A lysine on one of the target's helices sat at the heart of this site, reached by loops from both antibody chains. The target was an HPr family phosphocarrier protein from a Lachnospiraceae bacterium, and the binder was an antibody Fv. All structures and outcomes here were computed from modelled interfaces, not measured.

Target sequence: MTDIPVLLNDKDQIEKFVQINSSLECQVDVSDGRISINGKSIIGLLSLSLFDPLHVSLIGENINVSKVVSAYKKYNLIA

Starting Fv: VH: EVQLLESGGGLVQPGGSLRLSCAASGLTISKESMTWVRQAPGKGLEWVSGINSRSGDIYYADSVKGRFTISRDNSKNTLYLQMNSLRAEDTAVYYCAKLDITLPVFSYWGQGTLVTVSS VL: DIQMTQSPSSLSASVGDRVTITCRSSQGILLFLAWYQQKPEKAPQSLIYAVSNRASGVPSRFSGSGSGTDFTLTISNLQPEDFATYYCQQGFDDTDTFGGGTKVEIK

Co-folded model of the target and the binder:
Amino acid sequence: MTDIPVLLNDKDQIEKFVQINSSLECQVDVSDGRISINGKSIIGLLSLSLFDPLHVSLIGENINVSKVVSAYKKYNLIA
Amino acid sequence: EVQLLESGGGLVQPGGSLRLSCAASGLTISKESMTWVRQAPGKGLEWVSGINSRSGDIYYADSVKGRFTISRDNSKNTLYLQMNSLRAEDTAVYYCAKLDITLPVFSYWGQGTLVTVSS
Amino acid sequence: DIQMTQSPSSLSASVGDRVTITCRSSQGILLFLAWYQQKPEKAPQSLIYAVSNRASGVPSRFSGSGSGTDFTLTISNLQPEDFATYYCQQGFDDTDTFGGGTKVEIK
Repeated sequence: MTDIPVLLNDKDQIEKFVQINSSLECQVDVSDGRISINGKSIIGLLSLSLFDPLHVSLIGENINVSKVVSAYKKYNLIA
Repeated sequence: EVQLLESGGGLVQPGGSLRLSCAASGLTISKESMTWVRQAPGKGLEWVSGINSRSGDIYYADSVKGRFTISRDNSKNTLYLQMNSLRAEDTAVYYCAKLDITLPVFSYWGQGTLVTVSS
Repeated sequence: DIQMTQSPSSLSASVGDRVTITCRSSQGILLFLAWYQQKPEKAPQSLIYAVSNRASGVPSRFSGSGSGTDFTLTISNLQPEDFATYYCQQGFDDTDTFGGGTKVEIK
């Protein structure tokens, strides 16, 4: 099970995060520790508590997790 | 208005060293993802090195790793590329560029400075 | 490194033509594909980002498409100012690799 820590402080980061996730074929679950939502849904993300790091899980087969983490890091989304 | 101005290019012998500068105005170097891209005469673009805006992480192309060093001086708002152990294949116009990480794309480029490595 | 293979390396076209340039990556790059235009003696300028989004001021005759490893830049109704060299670039990993370029020349 993957658990990628992500911190989304502004609208640009939220939009980039959804953009990256929406291009992935796998399921993306995002949790604030209380609930989990679809990480491809901007509306779902707005229901989370965004001032603390979020927990991202990539679910599926043949996922290159390290490349997704690299993309998040390059674009300033890693907590 | 954003401007990037490269300097420090010139003629140098193989094995020599050269330091390129990229002076910025209209943006703060320490807050931006900055990049060096080169272009050999008559050839295509080649990414050389970058520095990430938040983490400060530094990356190099395999062709220059161990020989080139990217750095910045925040008080002078200037990006540098220290080039050591220069080879003929390093001959190129060197551009500095800003990576706009929100798009993403290299949104601002300097005019370039020519480095010629020749005997 | 992720290799970016661009084709054709050059093409000749007339004003008003529709031209297509392709770019293929050696592995998946998601949506991290950009296109640049470069005129002689000038720095490159951004054209398309995130596969299909036009940069500010770019005319609607420029369009991008593709996904995964296969990407296309299309210029419809080619204009005199469009004769230039075009580069694709991947931004997925830590290396921002460029394609070899496509020179679009007037016929």

H: and L: mark the binder's heavy and light chains, each numbered sequentially, and unprefixed residues belong to the target. That lysine was Lys74, followed by Tyr75 and Asn76, with a helix carrying Lys16, Gln19, Ile20 and Ser23 alongside. Each mutant was built on the best design so far, the baseline.

## Mutant 1: L:Asp93

The L:aspartate 93 to glutamate mutant was predicted to perform on par with the baseline. This CDR-L3 residue kept its backbone hydrogen bond to Lys74, and the longer side chain added a salt bridge with Lys67. The cost of ordering flexible side chains may have offset that gain, and the mutation was not kept.

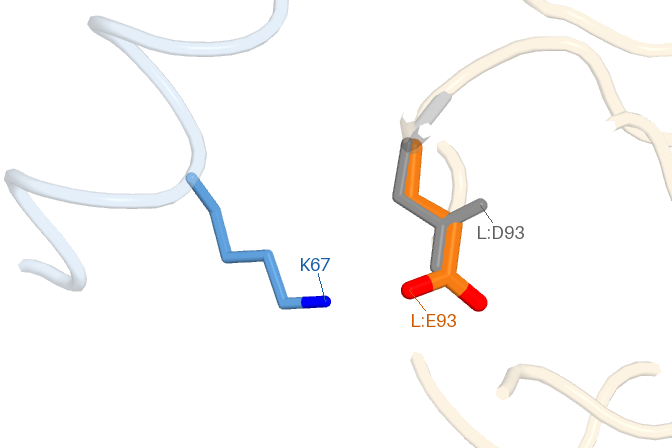
L:aspartate 93 to glutamate beside Lys67, with the old side chain gray, the new one orange and target residues blue. Throughout, dashed lines are the polar contacts of just the one model drawn; only those that persist from model to model count as bonds in the text.

## Mutant 2: L:Asp96

With L:aspartate 96 to tryptophan, the complex was predicted to be looser. The aspartate in CDR-L3 had formed a salt bridge with Lys74, which a bulky, neutral indole cannot do. That loss was a plausible cause, although the mutant could not be placed reliably. L:Asp96 stayed.

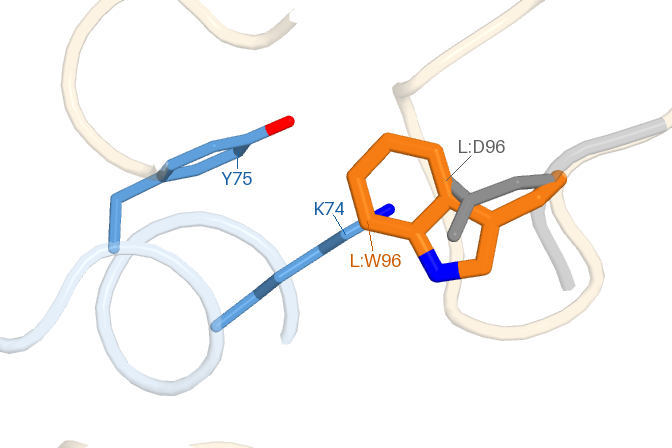
L:aspartate 96 to tryptophan, laid onto the baseline's pose near Lys74 and Tyr75.

## Mutant 3: H:Asn52

The binder bearing H:asparagine 52 to aspartate was expected to engage the target less tightly, and was dropped. This CDR-H2 asparagine had hydrogen bonded to Asn76 and the backbone of Lys74. The mutant's geometry was uncertain, but aspartate has nearly the same shape, which pointed to the lost amide donor or the added charge.

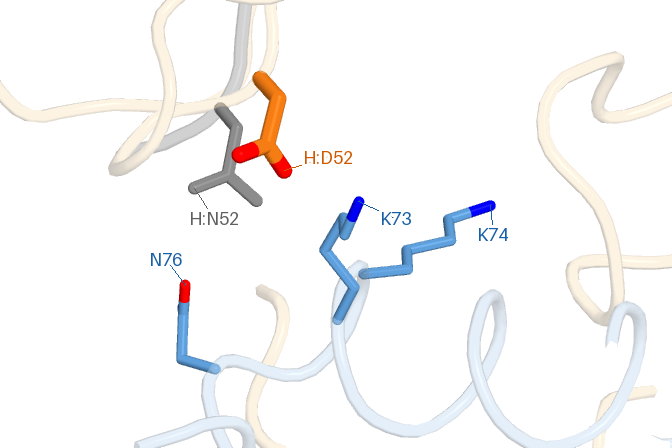
H:asparagine 52 to aspartate near Lys73, Lys74 and Asn76.

## Mutant 4: H:Pro104

Changing H:proline 104 to valine gave a weaker predicted binder. The proline in CDR-H3 had rested against Tyr75, and no dependable model emerged with valine. Perhaps valine gave up the ring's fit and rigidity while offering nothing in return. The baseline was unchanged.

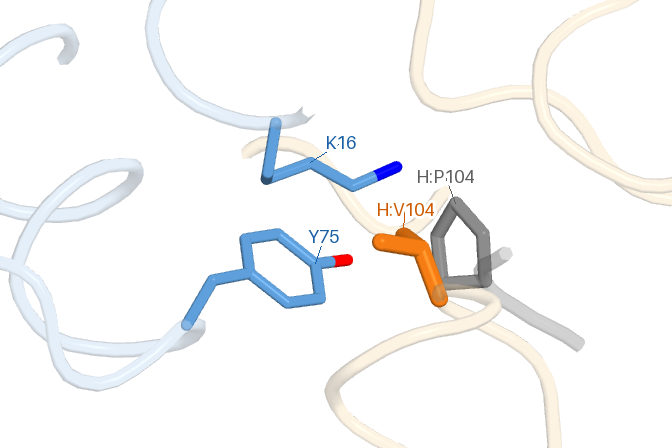
H:proline 104 to valine beside Lys16 and Tyr75.

## Mutant 5: L:Asp96

The L:aspartate 96 to serine mutant performed worse than the baseline in the predictions and was discarded. Its contacts were unresolved, but serine cannot supply the salt bridge to Lys74. Since small and large neutral replacements both fell short, the missing charge was the simplest explanation.

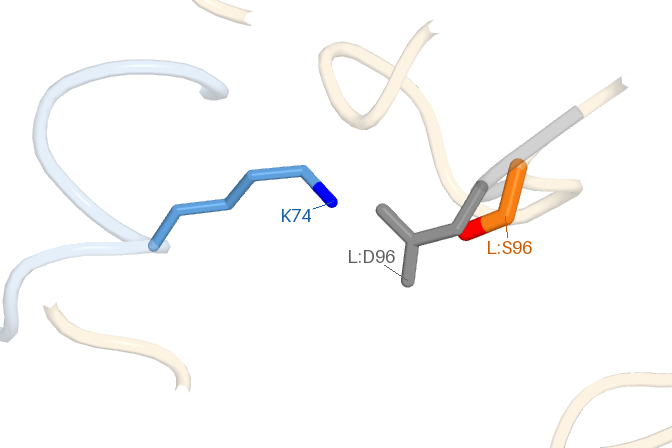
L:aspartate 96 to serine next to Lys74.

## Mutant 6: H:Asn52

The complex carrying H:asparagine 52 to alanine was computed to be looser, so H:Asn52 remained. No trustworthy binding arrangement was found, and a methyl group cannot reproduce the hydrogen bonds to Lys74 and Asn76. Together with the aspartate result, this suggested that the neutral amide itself was useful.

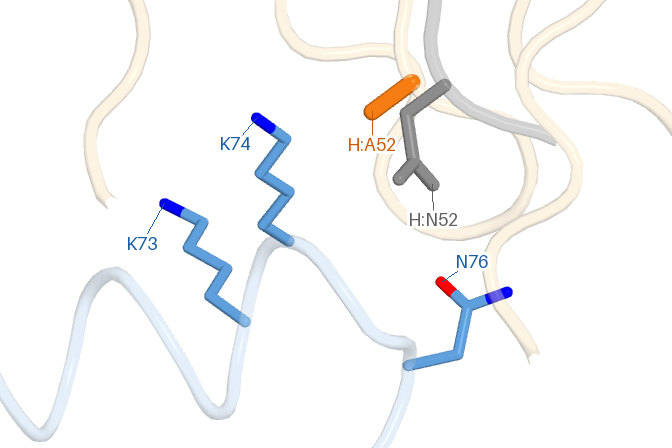
H:asparagine 52 to alanine near Lys73, Lys74 and Asn76.

## Mutant 7: H:Leu99

With H:leucine 99 to arginine, the binder was predicted to hold the target less tightly. The leucine in CDR-H3 had only grazed Lys74. Arginine would bring a long, positive side chain near that lysine, so repulsion or crowding was plausible, though the model was too uncertain to tell. The leucine was retained.

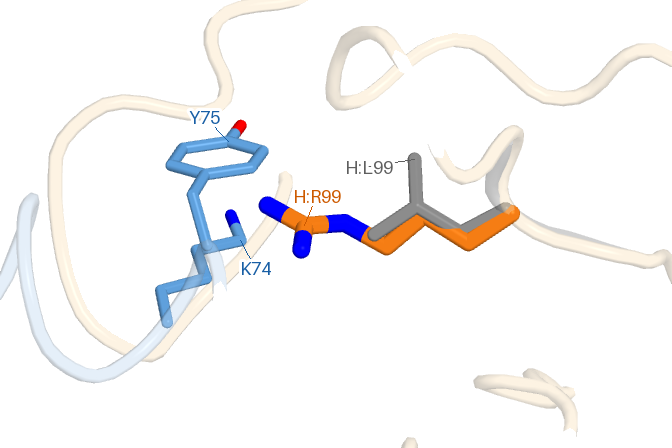
H:leucine 99 to arginine, overlaid on the baseline's pose by Lys74 and Tyr75.

## Mutant 8: L:Phe32

Mutating L:phenylalanine 32 to methionine weakened predicted binding and was not carried forward. The CDR-L1 ring had lain against Ile20 and Tyr75, bridging two stretches of the target. Where methionine would sit was unclear, but a flexible chain probably covered this hydrophobic patch less well than a flat ring.

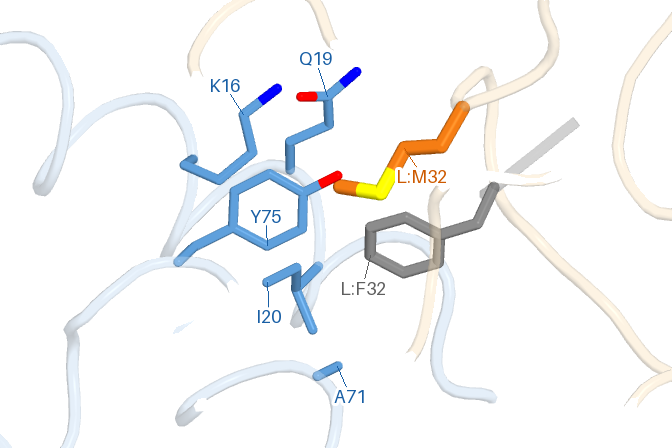
L:phenylalanine 32 to methionine among Lys16, Gln19, Ile20, Ala71 and Tyr75.

## Mutant 9: L:Phe92

The L:phenylalanine 92 to valine mutant was predicted to perform far better and became the baseline. The CDR-L3 phenylalanine had touched Lys67 and Ala71, whereas valine touched only Lys67. In neighboring CDR-L1, however, L:Gly28 gained a backbone hydrogen bond to Lys67, and L:Leu31 reached Ile20. Removing the bulky ring may have let the light chain settle more snugly.

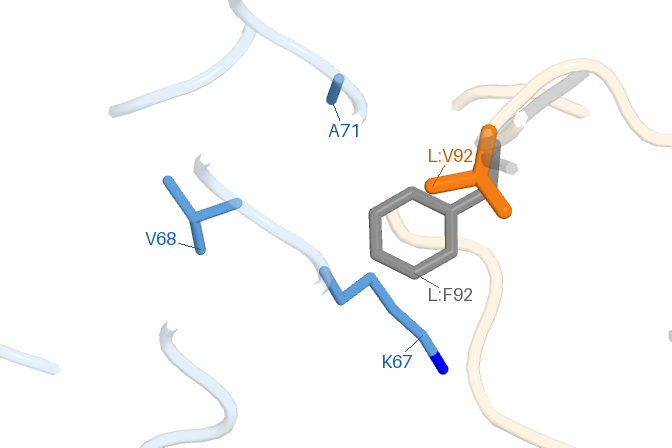
L:phenylalanine 92 to valine beside Lys67, Val68 and Ala71.

## Mutant 10: H:Arg54

With H:arginine 54 to leucine, the complex was expected to be about as tight as before. In the current baseline, this CDR-H2 arginine hydrogen bonded to the backbones of Asn76 and Ile78 and leaned on Asn76. Leucine preserved only the packing, suggesting that those bonds added little net benefit. H:Arg54 stayed.

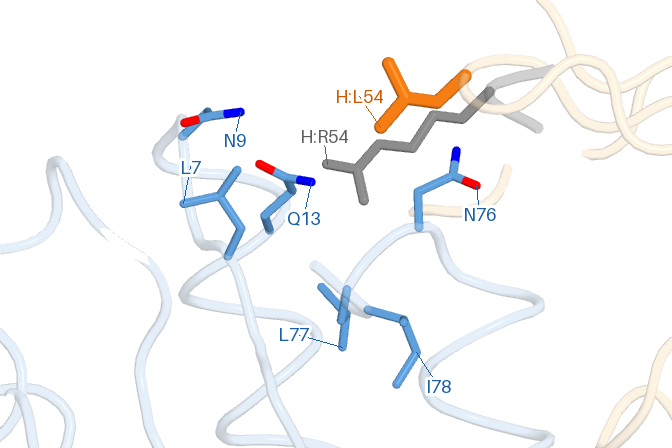
H:arginine 54 to leucine with Leu7, Asn9, Gln13, Asn76, Leu77 and Ile78.

## Mutant 11: L:Leu31

The binder bearing L:leucine 31 to tyrosine was predicted to engage the target more tightly, and took over as baseline. Tyrosine maintained this CDR-L1 position's packing against Gln19 and Ile20, extended it to Ser23, and hydrogen bonded to Lys16 and Gln19. A ring tipped with a hydroxyl seemed well suited to this partly greasy, partly polar helix face.

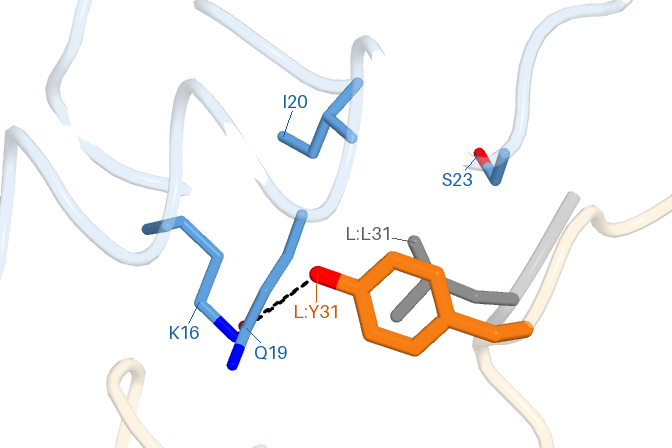
L:leucine 31 to tyrosine against Lys16, Gln19, Ile20 and Ser23.

## Mutant 12: H:Pro104

Switching H:proline 104 to phenylalanine left a weaker predicted binder, which was set aside. Where proline had contacted Tyr75, phenylalanine also reached Lys16 and Ile20. Elsewhere, H:Leu99 met Tyr75 and L:Phe32 met Ala71. However, hydrogen bonds from the H:Thr102 backbone to Lys16 and from L:Tyr31 to Gln19 disappeared. The extra packing apparently did not repay the disturbance to nearby polar contacts.

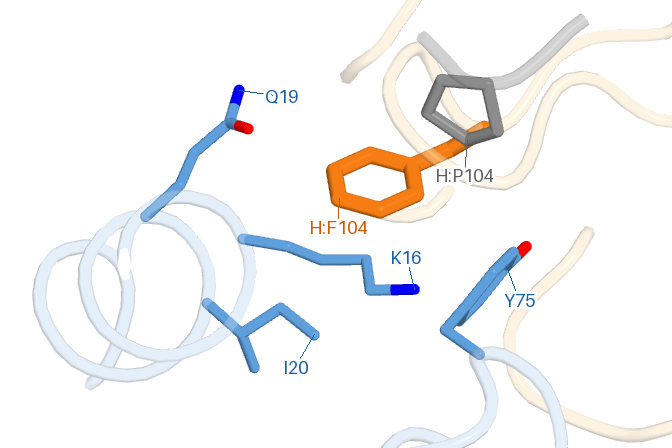
H:proline 104 to phenylalanine among Lys16, Gln19, Ile20 and Tyr75.

## Mutant 13: H:Pro104

The H:proline 104 to glutamate mutant outperformed the baseline in the predictions and replaced it. Glutamate kept the Tyr75 contact, lay along Lys16 and formed a salt bridge with it. L:Phe32 gained contact with Ala71, while H:Ile101 lost contact with Asn76. Given the valine and phenylalanine results, charge pairing was the likeliest reason for the gain.

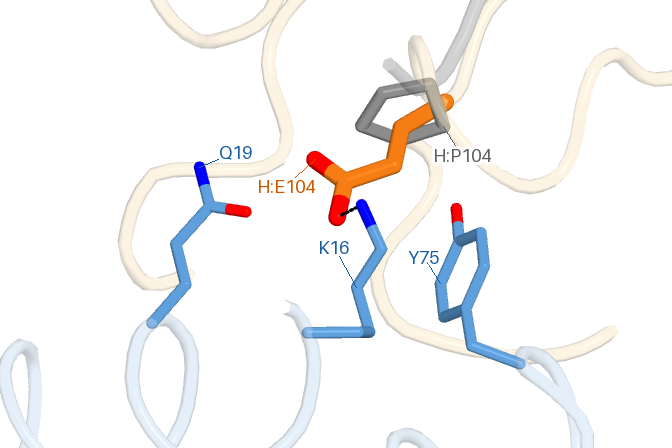
H:proline 104 to glutamate beside Lys16, Gln19 and Tyr75.

## Mutant 14: H:Thr102

The complex with H:threonine 102 to aspartate was computed to be about as tight as the baseline's. This CDR-H3 position hydrogen bonded to Lys16 through its backbone with either side chain. The new carboxylate sat near the like-charged Asp12, which may have cancelled any attraction to Lys16. The mutation was not adopted.

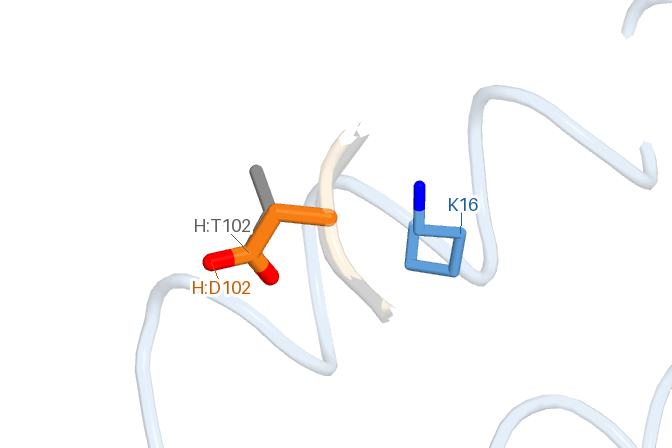
H:threonine 102 to aspartate next to Lys16.

## Mutant 15: H:Ile101

With H:isoleucine 101 to valine, the binder was expected to grip about as tightly as the baseline, which stood. The shorter CDR-H3 residue still touched Tyr75 but lost its backbone hydrogen bond to Lys16. Other contacts with that lysine may have made the bond dispensable.

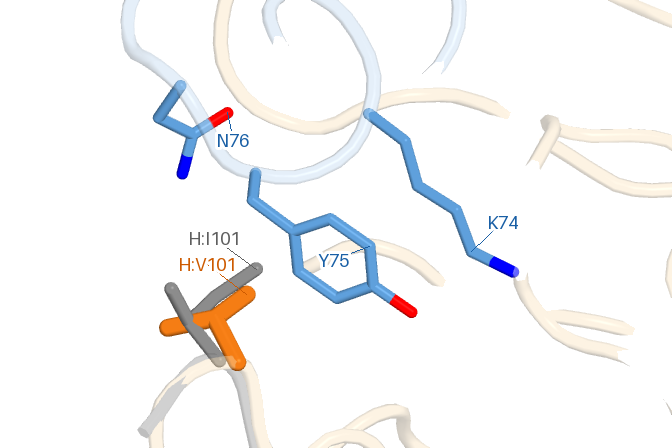
H:isoleucine 101 to valine near Lys74, Tyr75 and Asn76.

## Mutant 16: L:Asp93

Making L:aspartate 93 to glutamate on the current baseline left predicted binding essentially unchanged. The backbone hydrogen bond to Lys74 persisted, this time without a salt bridge to Lys67. The position seemed to work mainly through its main chain, and L:Asp93 was kept.

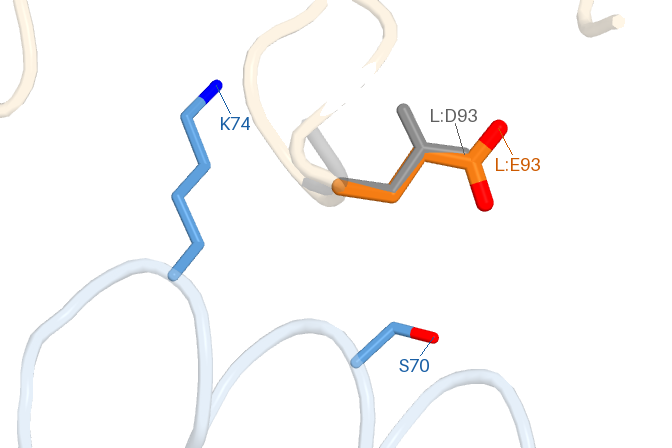
L:aspartate 93 to glutamate beside Ser70 and Lys74.

## Mutant 17: L:Gly91

The L:glycine 91 to valine mutant was predicted to roughly match the baseline and was not retained. Its CDR-L3 backbone still hydrogen bonded to Lys74 and Tyr75. H:Arg54 traded its bond to the Asn76 backbone for a salt bridge with Asp10, and L:Ile2 met Lys67. Meanwhile, H:Glu104 stopped packing against Lys16, and L:Gly28 lost its bond to Lys67. Gains and losses presumably balanced.

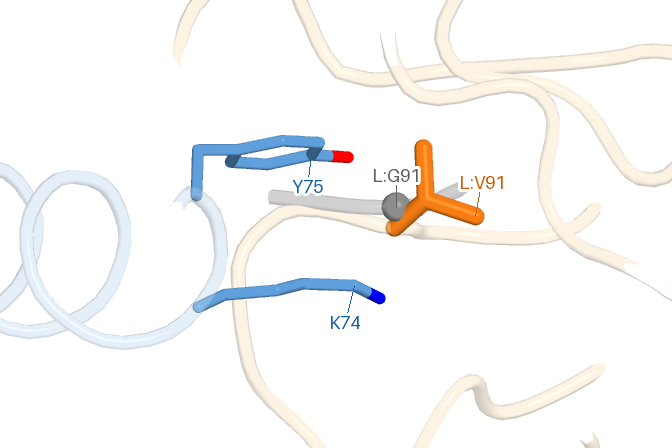
L:glycine 91 to valine beside Lys74 and Tyr75.

## What the predictions favored

The best design combined L:phenylalanine 92 to valine, L:leucine 31 to tyrosine and H:proline 104 to glutamate. It was predicted to bind far better than the starting Fv, with a confidently modelled interface.

Final Fv: VH: EVQLLESGGGLVQPGGSLRLSCAASGLTISKESMTWVRQAPGKGLEWVSGINSRSGDIYYADSVKGRFTISRDNSKNTLYLQMNSLRAEDTAVYYCAKLDITLEVFSYWGQGTLVTVSS VL: DIQMTQSPSSLSASVGDRVTITCRSSQGILYFLAWYQQKPEKAPQSLIYAVSNRASGVPSRFSGSGSGTDFTLTISNLQPEDFATYYCQQGVDDTDTFGGGTKVEIK

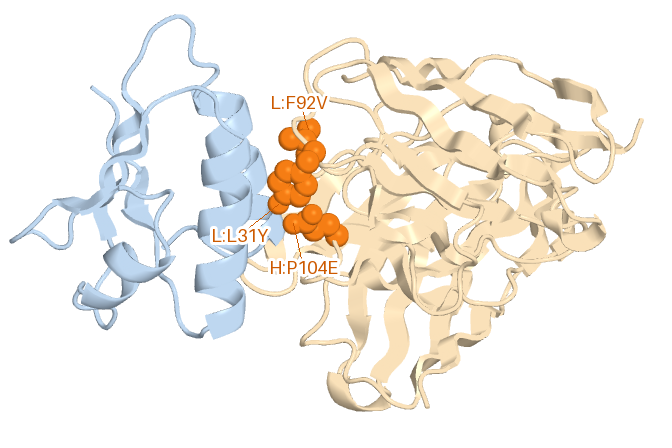
The whole final complex, with the target pale blue, the binder pale orange and the mutated side chains as orange spheres.

The predictions favored carboxylates placed to pair with target lysines: L:Asp96 with Lys74 and H:Glu104 with Lys16. The final model also paired H:Asp57 with Lys73, although no mutant tested it. Aromatic rings suited the surface around Ile20, with L:Phe32 bridging to Tyr75 and L:Tyr31 covering Gln19 and Ser23. The hydrogen bonds of L:Tyr31 were absent from the final model, making packing its more consistent feature. A compact valine was preferred at L:92, against Lys67, and a neutral amide at H:52, by the Lys74 backbone.

The substitutions tried at H:54, H:101, H:102, L:91 and L:93 made little predicted difference. The choices to avoid were neutral residues at L:96, losing the amide at H:52 or the ring at L:32, arginine at H:99, a bulky ring at L:92, and valine or phenylalanine at H:104.